Substitutions in a nanobody against tRNA-specific adenosine deaminase

The target is tRNA-specific adenosine deaminase from Verrucomicrobiota: MEAGAEDIRWMEAALEQARSAAEKGEVPVGALVVCGSRIVGQGGNSMELFRDALAHAEMQALREAQARIGDWRLEGCTLYVTKEPCPMCAGAALQTRISRIVYGLADPRFGAVESRWRLCEGTNRRVDVSGGLLAGESLALLQRFFTAVRRRKKSVASARAARYLGSRFYGG

The starting nanobody, numbered sequentially along its chain, is: QVQLQESGGGLVQAGGSLRLSCAASGNTISVSAMGWYRQAPGKEREFVAAINFGGRTNYADSVKGRFTISRDNAKNTVYLQMNSLKPEDTAVYYCASLSSSYWGQGTQVTVSS

Here is the predicted structure of the unmutated complex.
Amino acid sequence: MEAGAEDIRWMEAALEQARSAAEKGEVPVGALVVCGSRIVGQGGNSMELFRDALAHAEMQALREAQARIGDWRLEGCTLYVTKEPCPMCAGAALQTRISRIVYGLADPRFGAVESRWRLCEGTNRRVDVSGGLLAGESLALLQRFFTAVRRRKKSVASARAARYLGSRFYGG
Amino acid sequence: QVQLQESGGGLVQAGGSLRLSCAASGNTISVSAMGWYRQAPGKEREFVAAINFGGRTNYADSVKGRFTISRDNAKNTVYLQMNSLKPEDTAVYYCASLSSSYWGQGTQVTVSS
């Protein structure tokens, strides 16, 4: 199915979650789960806040969606995420039976649905995958975030933040 | 729509205690990450405490050992127990869902010396 005005609207909402994550000192990735034109789950990265490598935006959105729906099966739902899902999050989308994944910025190093791996292919359930939606906006947000982290690294107050720049494996 | 309502603030003497409550509707806190932030006059809002779905917590260094975040899933309510209060803790305290941009209206905590 082609990306339409509703997909753009949902990705804009996912970008709002990404901006909120940045305000809290997290890599700015945001995610939504939408079923029947209704948001049933949302989230932003919270890995640093909870010291939890599993606390990706997609994971939070999927957990909230399951609770809202009252079922672990999210058939007929779309996962929107501002950056291509990593293998963990792609696997979680498959496990919860998400029908469609729409992502923004491709991830050549860790993207698990089209770029580095294609984990949604060859399964017994069809998952529609679309990428590139508002990718420029996602890129700009990530670039602004990492620029700010580098500037803090050059001051005494930013010594802890320097560890974030060395990792190529992050949420979302 | 997520709605958050804080209560329990007030005036307290240094060394005293308060318990803040945040009643949530429109989300299920048992699977959400929830937090407390505070803003003193003329300062930026700062992180105080957070709790995720699995019960893992984090605290700002300035409150560690004195404040405890907890939740009651049946009441869909998050708490902040504040002990050994200091004048520096004076602020408006906000509850937040960490998976959204929603904030409560805030509750004033004033600690007198």

All structures and binding changes described here are computed predictions, not experimental observations.

What does V31->Y/N52->W, in CDR1 and CDR2, do to the starting nanobody?

Prediction: Binding is weaker. Binder V31 originally lies against target R63, E64 and A67, with its backbone hydrogen-bonded to Q60, while binder N52 rests on target F50. The mutant cannot be placed reliably on the target. The large rings may crowd these sites, though neither can be blamed alone. The starting sequence remains the working design.

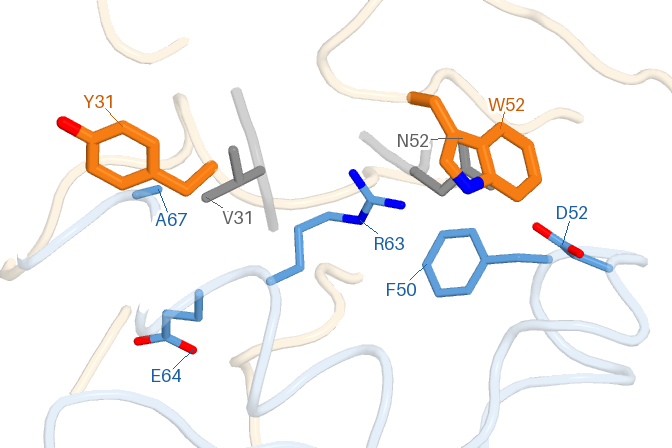
V31->Y/N52->W, with old side chains in gray, new ones in orange, and target F50, D52, R63, E64 and A67 in blue. Throughout, dashed lines are the polar contacts of just the one model drawn; the description keeps to bonds found in a majority of the models.

How does A50->G/S99->G, in CDR2 and CDR3, compare?

Prediction: Binding is about the same. Binder A50 touches target L49 and F50, whereas glycine only grazes F50. Binder S99 gives up its contact with target Q60 and its hydrogen bond to E64, but G99 bonds backbone to backbone with target G43 and G44. The gains and losses may cancel, and neither substitution is kept.

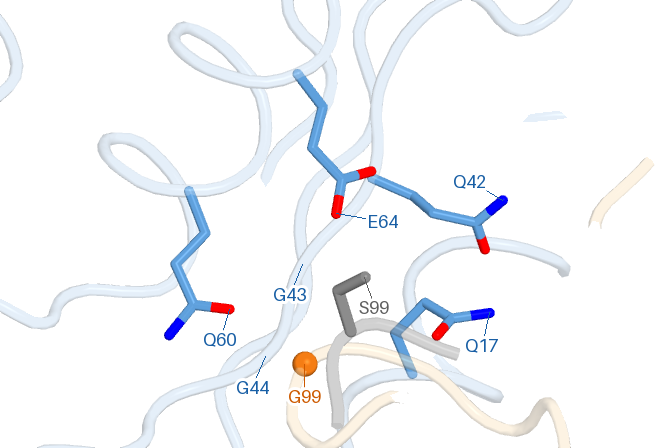
S99->G among target Q42, G43, G44, Q60 and E64.

What follows from G26->R/F53->Y, in CDR1 and CDR2?

Prediction: There is little change in binding, so the working design stands. The backbone of binder G26 hydrogen-bonds to target R68, while R26 instead brings a like charge near it. Binder Y53 leans on target R63 just as phenylalanine does, suggesting that either ring suits that arginine. Binder S100 loses its backbone bond to target Q17. The contacts do not explain why these losses cost so little.

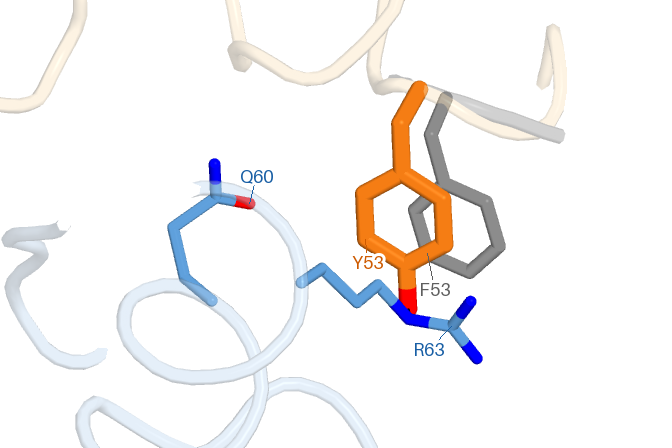
F53->Y beside target Q60 and R63.

What happens with S32->L/A33->D, at neighboring CDR1 positions?

Prediction: This mutant binds more strongly and becomes the working design. Binder position 32 trades a hydrogen bond to target E64 for packing against it, and D33 stays against target F50 as alanine did. Elsewhere, the backbone of binder L98 gains a hydrogen bond to target K24, while binder Y37 leaves K24 and binder S100 loses its bond to target Q17. Leucine may cover the nonpolar stem of the glutamate, but its share of the gain cannot be separated from that of aspartate.

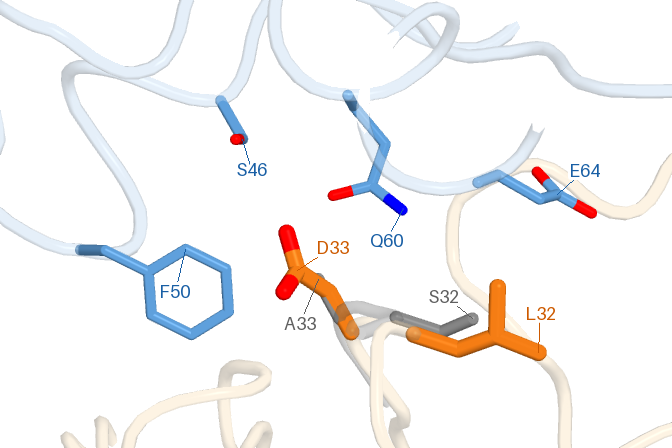
S32->L/A33->D with target S46, F50, Q60 and E64.

How does the working design respond to N27->T/D33->S in CDR1?

Prediction: Binding weakens, and the mutant is set aside. Binder position 27 stays marginal, brushing target E64 instead of R68. Binder S33 still meets target F50, while in CDR3, S99 shifts from target Q42 to Q60 and binder S100 takes up Q42. Aspartate at 33 may offer something beyond packing, though the contacts do not show what.

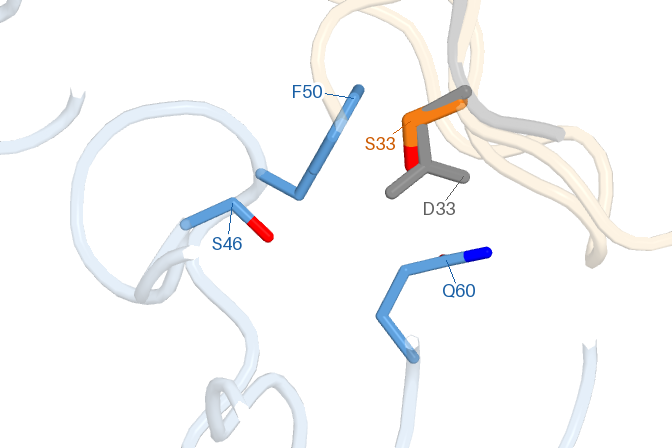
D33->S near target S46, F50 and Q60.

What is the effect of S30->Y/V31->A, also in CDR1?

Prediction: Stronger binding is expected, and both substitutions are carried forward. Neither serine nor tyrosine at binder position 30 holds a steady contact here. Binder A31 keeps target R63 but lacks valine's contact with A67 and backbone bond to Q60. In CDR3, S101 gains a hydrogen bond to target Q42. A smaller residue at 31 may let the loops settle better against the target, although tyrosine could also contribute.

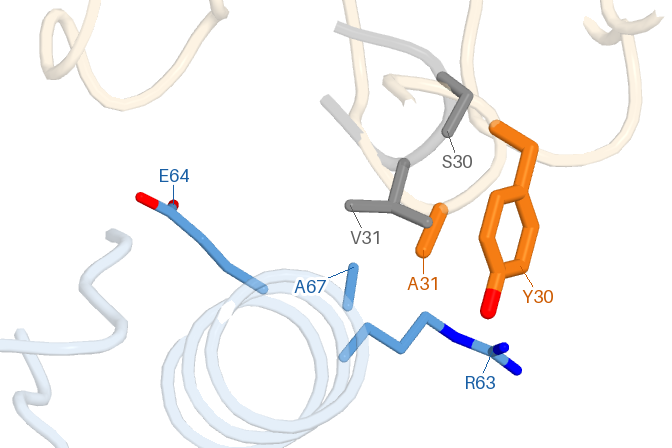
S30->Y/V31->A alongside target R63, E64 and A67.

Where does A50->S/S99->F leave the interface?

Prediction: Binding is much weaker, and the pair is dropped. In the working design, A50 sits against target L49 and F50, while binder S99 touches target Q42 and hydrogen-bonds to E64 and, through its backbone, to Q17. No dependable bound arrangement emerges for the mutant. Phenylalanine may be too bulky for serine's polar site, and a hydroxyl at 50 may suit its hydrophobic neighbors poorly.

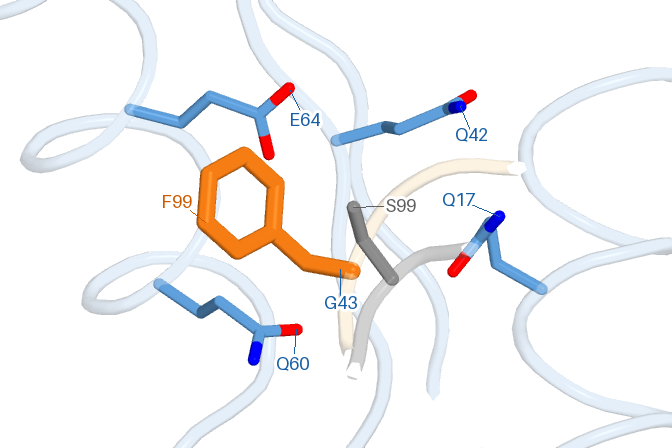
S99->F, overlaid on the working design's pose, with target Q17, Q42, G43, Q60 and E64.

What about A31->V/D33->L in CDR1?

Prediction: The mutant binds far more weakly and is not kept. Binder A31 and D33 had rested on target R63 and F50 respectively, but the new complex is too uncertain to assign contacts. Valine at 31 was compatible with the interface in earlier designs, which casts suspicion on leucine at 33, though this pair does not isolate it.

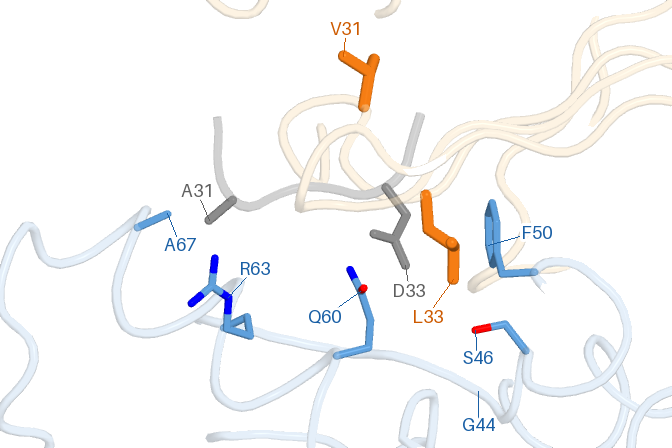
A31->V/D33->L with target S46, F50, Q60, R63 and A67.

How does A31->L/N58->R, in CDR1 and CDR2, fare?

Prediction: Much weaker binding leaves the working design unchanged. Binder L31 only skims target Q60, R63, E64 and A67, where alanine sat against R63. Binder R58 preserves asparagine's packing and hydrogen bond to the backbone of target L49 and also reaches F50, but its charge lies near target R51. Binder F53 loses target R63, binder R56 loses its bond to R51, and binder L98 leaves F50, despite new CDR3 contacts elsewhere. Charge repulsion and bulk at 31 are both plausible causes.

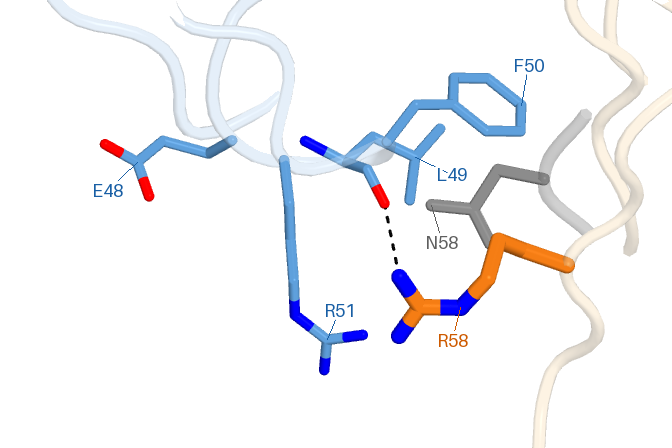
N58->R beside target E48, L49, F50 and R51.

What does S99->L/Y102->D do in CDR3?

Prediction: Binding becomes far weaker, and neither substitution is retained. Binder L99 touches target G43 but lacks serine's hydrogen bonds to Q17 and E64 and its contact with Q42. Binder Y102 had brushed target E64 and R68, whereas D102 holds no lasting contact. Binder S101 also loses its bond to Q42. As with phenylalanine, a large hydrophobic residue at 99 may disrupt this polar network.

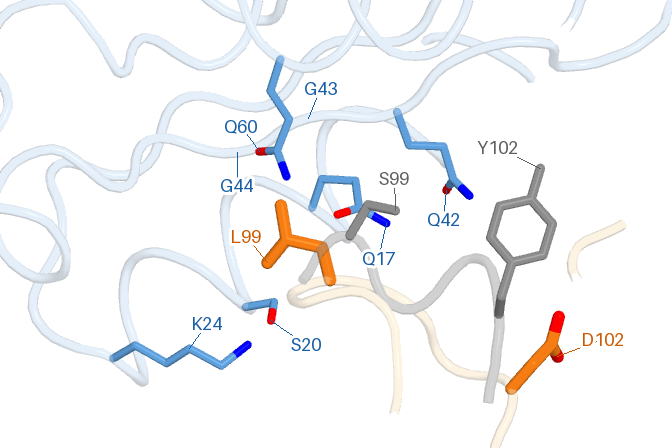
S99->L/Y102->D with target Q17, K24, Q42, G43 and Q60.

What comes of I51->T/S101->D, in CDR2 and CDR3?

Prediction: This pair binds much more weakly and is discarded. Binder position 51 hardly reaches target F50 with either side chain. Binder S101 hydrogen-bonds to target Q42 and E64, but D101 has no stable partner, and binder L98 loses contact with target L49. Aspartate cannot donate a hydrogen bond as serine's hydroxyl does, and E64 may repel it.

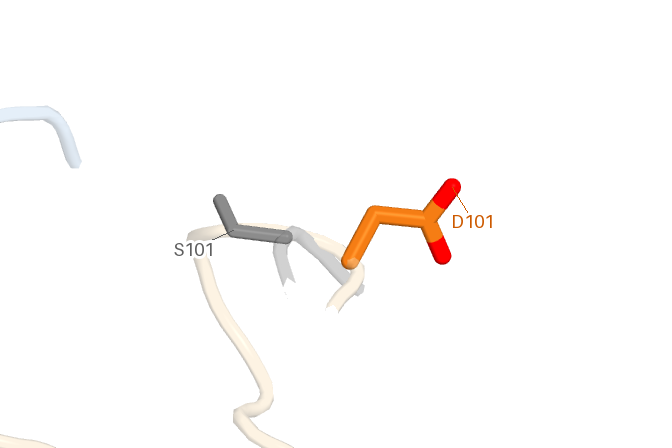
S101->D, with the old binder overlaid on the new pose.

And if the combination is N27->V/S101->D?

Prediction: Binding is again much weaker, so the working design stays. Binder V27 loses asparagine's faint contacts with target A67 and R68. Binder D101 again forfeits the bonds to target Q42 and E64, although binder S100 picks up one to E64. A similar result with two different companions points to aspartate at 101 as the likely cause.

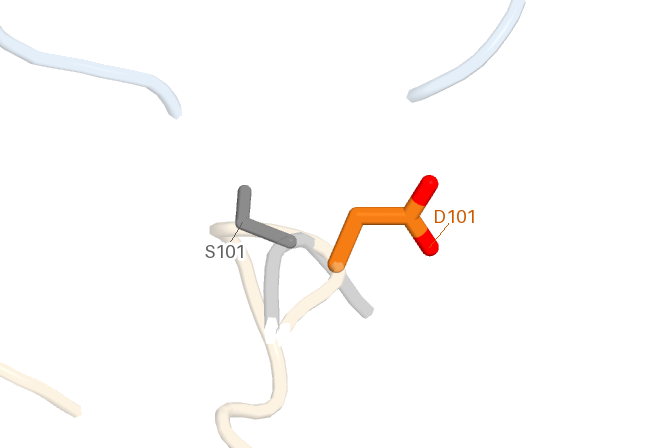
S101->D in this mutant's pose, with the old binder superimposed.

How does F53->H/R56->H, within CDR2, compare?

Prediction: The histidines give weaker binding and are not adopted. Binder H53 keeps phenylalanine's contact with target R63 and adds a hydrogen bond to it. Binder R56 had lain against target F50 and bonded to the backbone of F50 and R51, but H56 merely grazes F50. Binder S101 also loses its bond to target Q42. Histidine is probably too short to replace arginine at 56.

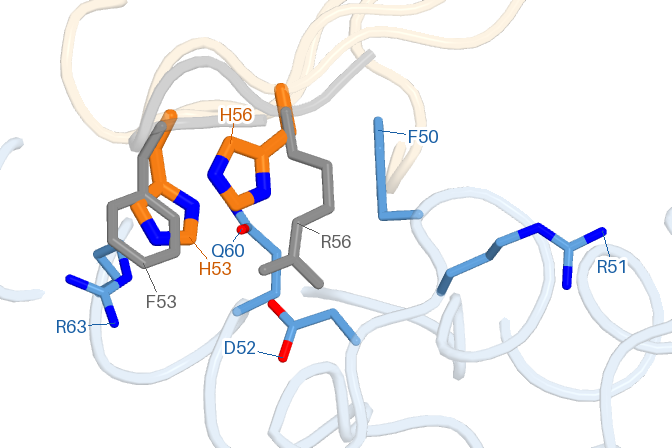
F53->H/R56->H with target F50, R51, D52, Q60 and R63.

What changes with I29->L/T57->N, in CDR1 and CDR2?

Prediction: Binding is stronger, and this mutant becomes the working design. Neither position steadily touches the target before or after. Binder T28 gains contact with target A67, while binder R56 stops resting on target F50. The direct contacts do not explain the gain, which may come from altered loop shape.

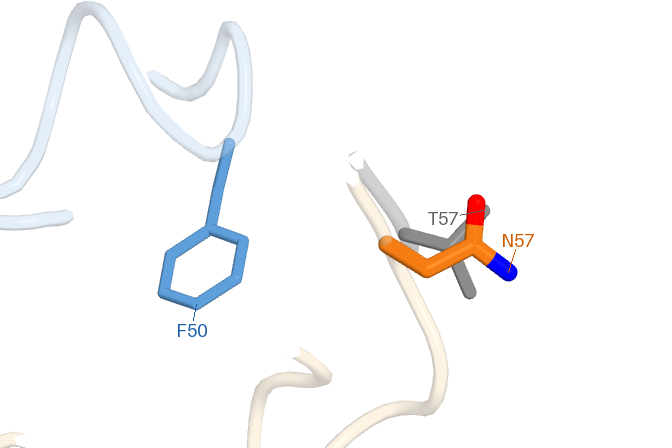
T57->N, shown with target F50.

What is the result of Y30->S/N58->R?

Prediction: Binding is far weaker, and the mutant is dropped. Binder Y30 now lies against target A67 in the working design, a contact serine loses. Binder R58 again keeps target L49, adds F50 and approaches the positive charge of R51, and binder R56 again loses its bond to the R51 backbone. Binder S99 moves from target Q17 and Q42 to Q60. The recurring pattern suggests that arginine is unsuitable at 58, though losing tyrosine may also matter.

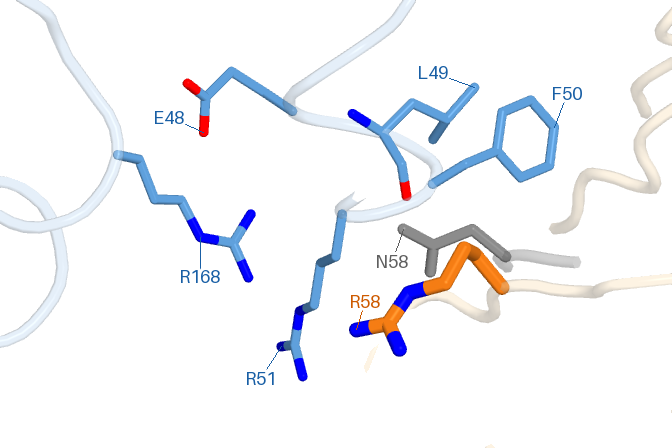
N58->R with target E48, L49, F50, R51 and R168.

How does the nanobody respond to A50->L/R56->K in CDR2?

Prediction: It binds more weakly, so both substitutions are left behind. Binder L50 meets target L49 and F50 as alanine does. Binder K56 keeps the bond to the backbone of target R51 but lies on F50 instead of D52. CDR3 even gains contacts with target K24 and Q42, so the cause is unclear. Leucine may fit too tightly, or lysine may be an imperfect substitute for arginine's broad, flat tip.

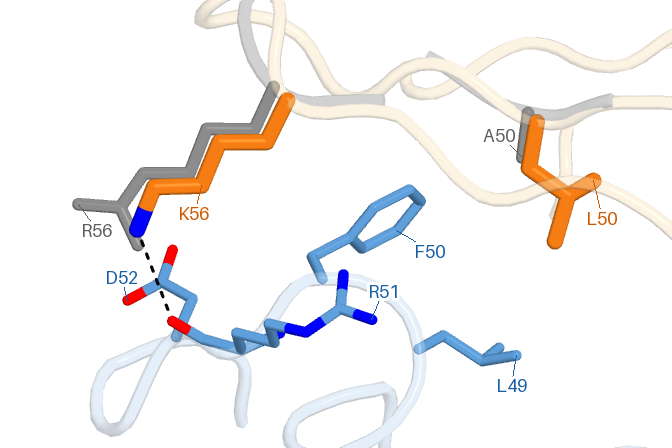
A50->L/R56->K beside target L49, F50, R51 and D52.

What does F53->L/S101->T, in CDR2 and CDR3, bring?

Prediction: Much weaker binding results, and the working design is retained. Binder L53 still touches target R63. Binder T101 keeps serine's hydrogen bond to target Q42 and adds both a bond and packing with E64, which binder Y102 also reaches. Binder T28 loses target A67. These contacts hardly account for so large a drop. One possibility is that R63 favors a flat aromatic partner, another that threonine's methyl group displaces CDR3.

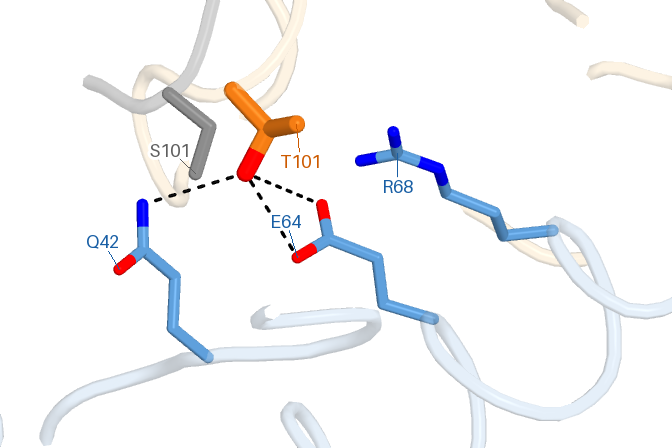
S101->T near target Q42, E64 and R68.

The best design overall carries I29->L/S30->Y/V31->A/S32->L/A33->D/T57->N. Its predicted binding is much stronger than that of the starting nanobody, and its interface is modelled with confidence.

Its sequence is: QVQLQESGGGLVQAGGSLRLSCAASGNTLYALDMGWYRQAPGKEREFVAAINFGGRNNYADSVKGRFTISRDNAKNTVYLQMNSLKPEDTAVYYCASLSSSYWGQGTQVTVSS

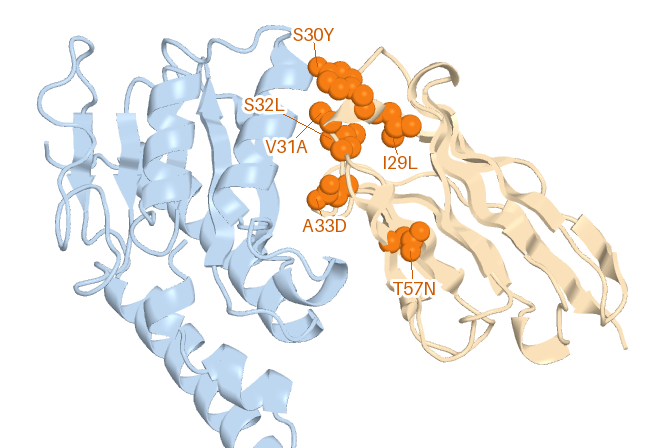
The whole final complex, with the target in pale blue, the binder in pale orange and side chains that differ from the start as orange spheres.

What does this target want from a binder?

The predictions favor covering target L49 and F50 with binder D33, F47, A50, N52, N58 and L98, while binder R56 and N58 hydrogen-bond to the nearby target backbone. They lean toward aspartate at 33, a small residue at 50, arginine at 56 and neutral asparagine at 58. Along the target helix bearing R63, E64 and A67, they favor binder T28, Y30 and L32, a small alanine at 31, and phenylalanine or tyrosine at 53. Binder L29 and N57 appear to help indirectly. In CDR3, serines at 99 and 101 suit target Q17 and Q42, and glycine at 99 appears tolerated.

The predictions disfavor bulk at binder positions 31 and 99, leucine at 33, a positive charge at 58 beside target R51, and a negative charge at 101 near target E64. Because every mutant changes a pair of residues, each of these single-position preferences remains an inference.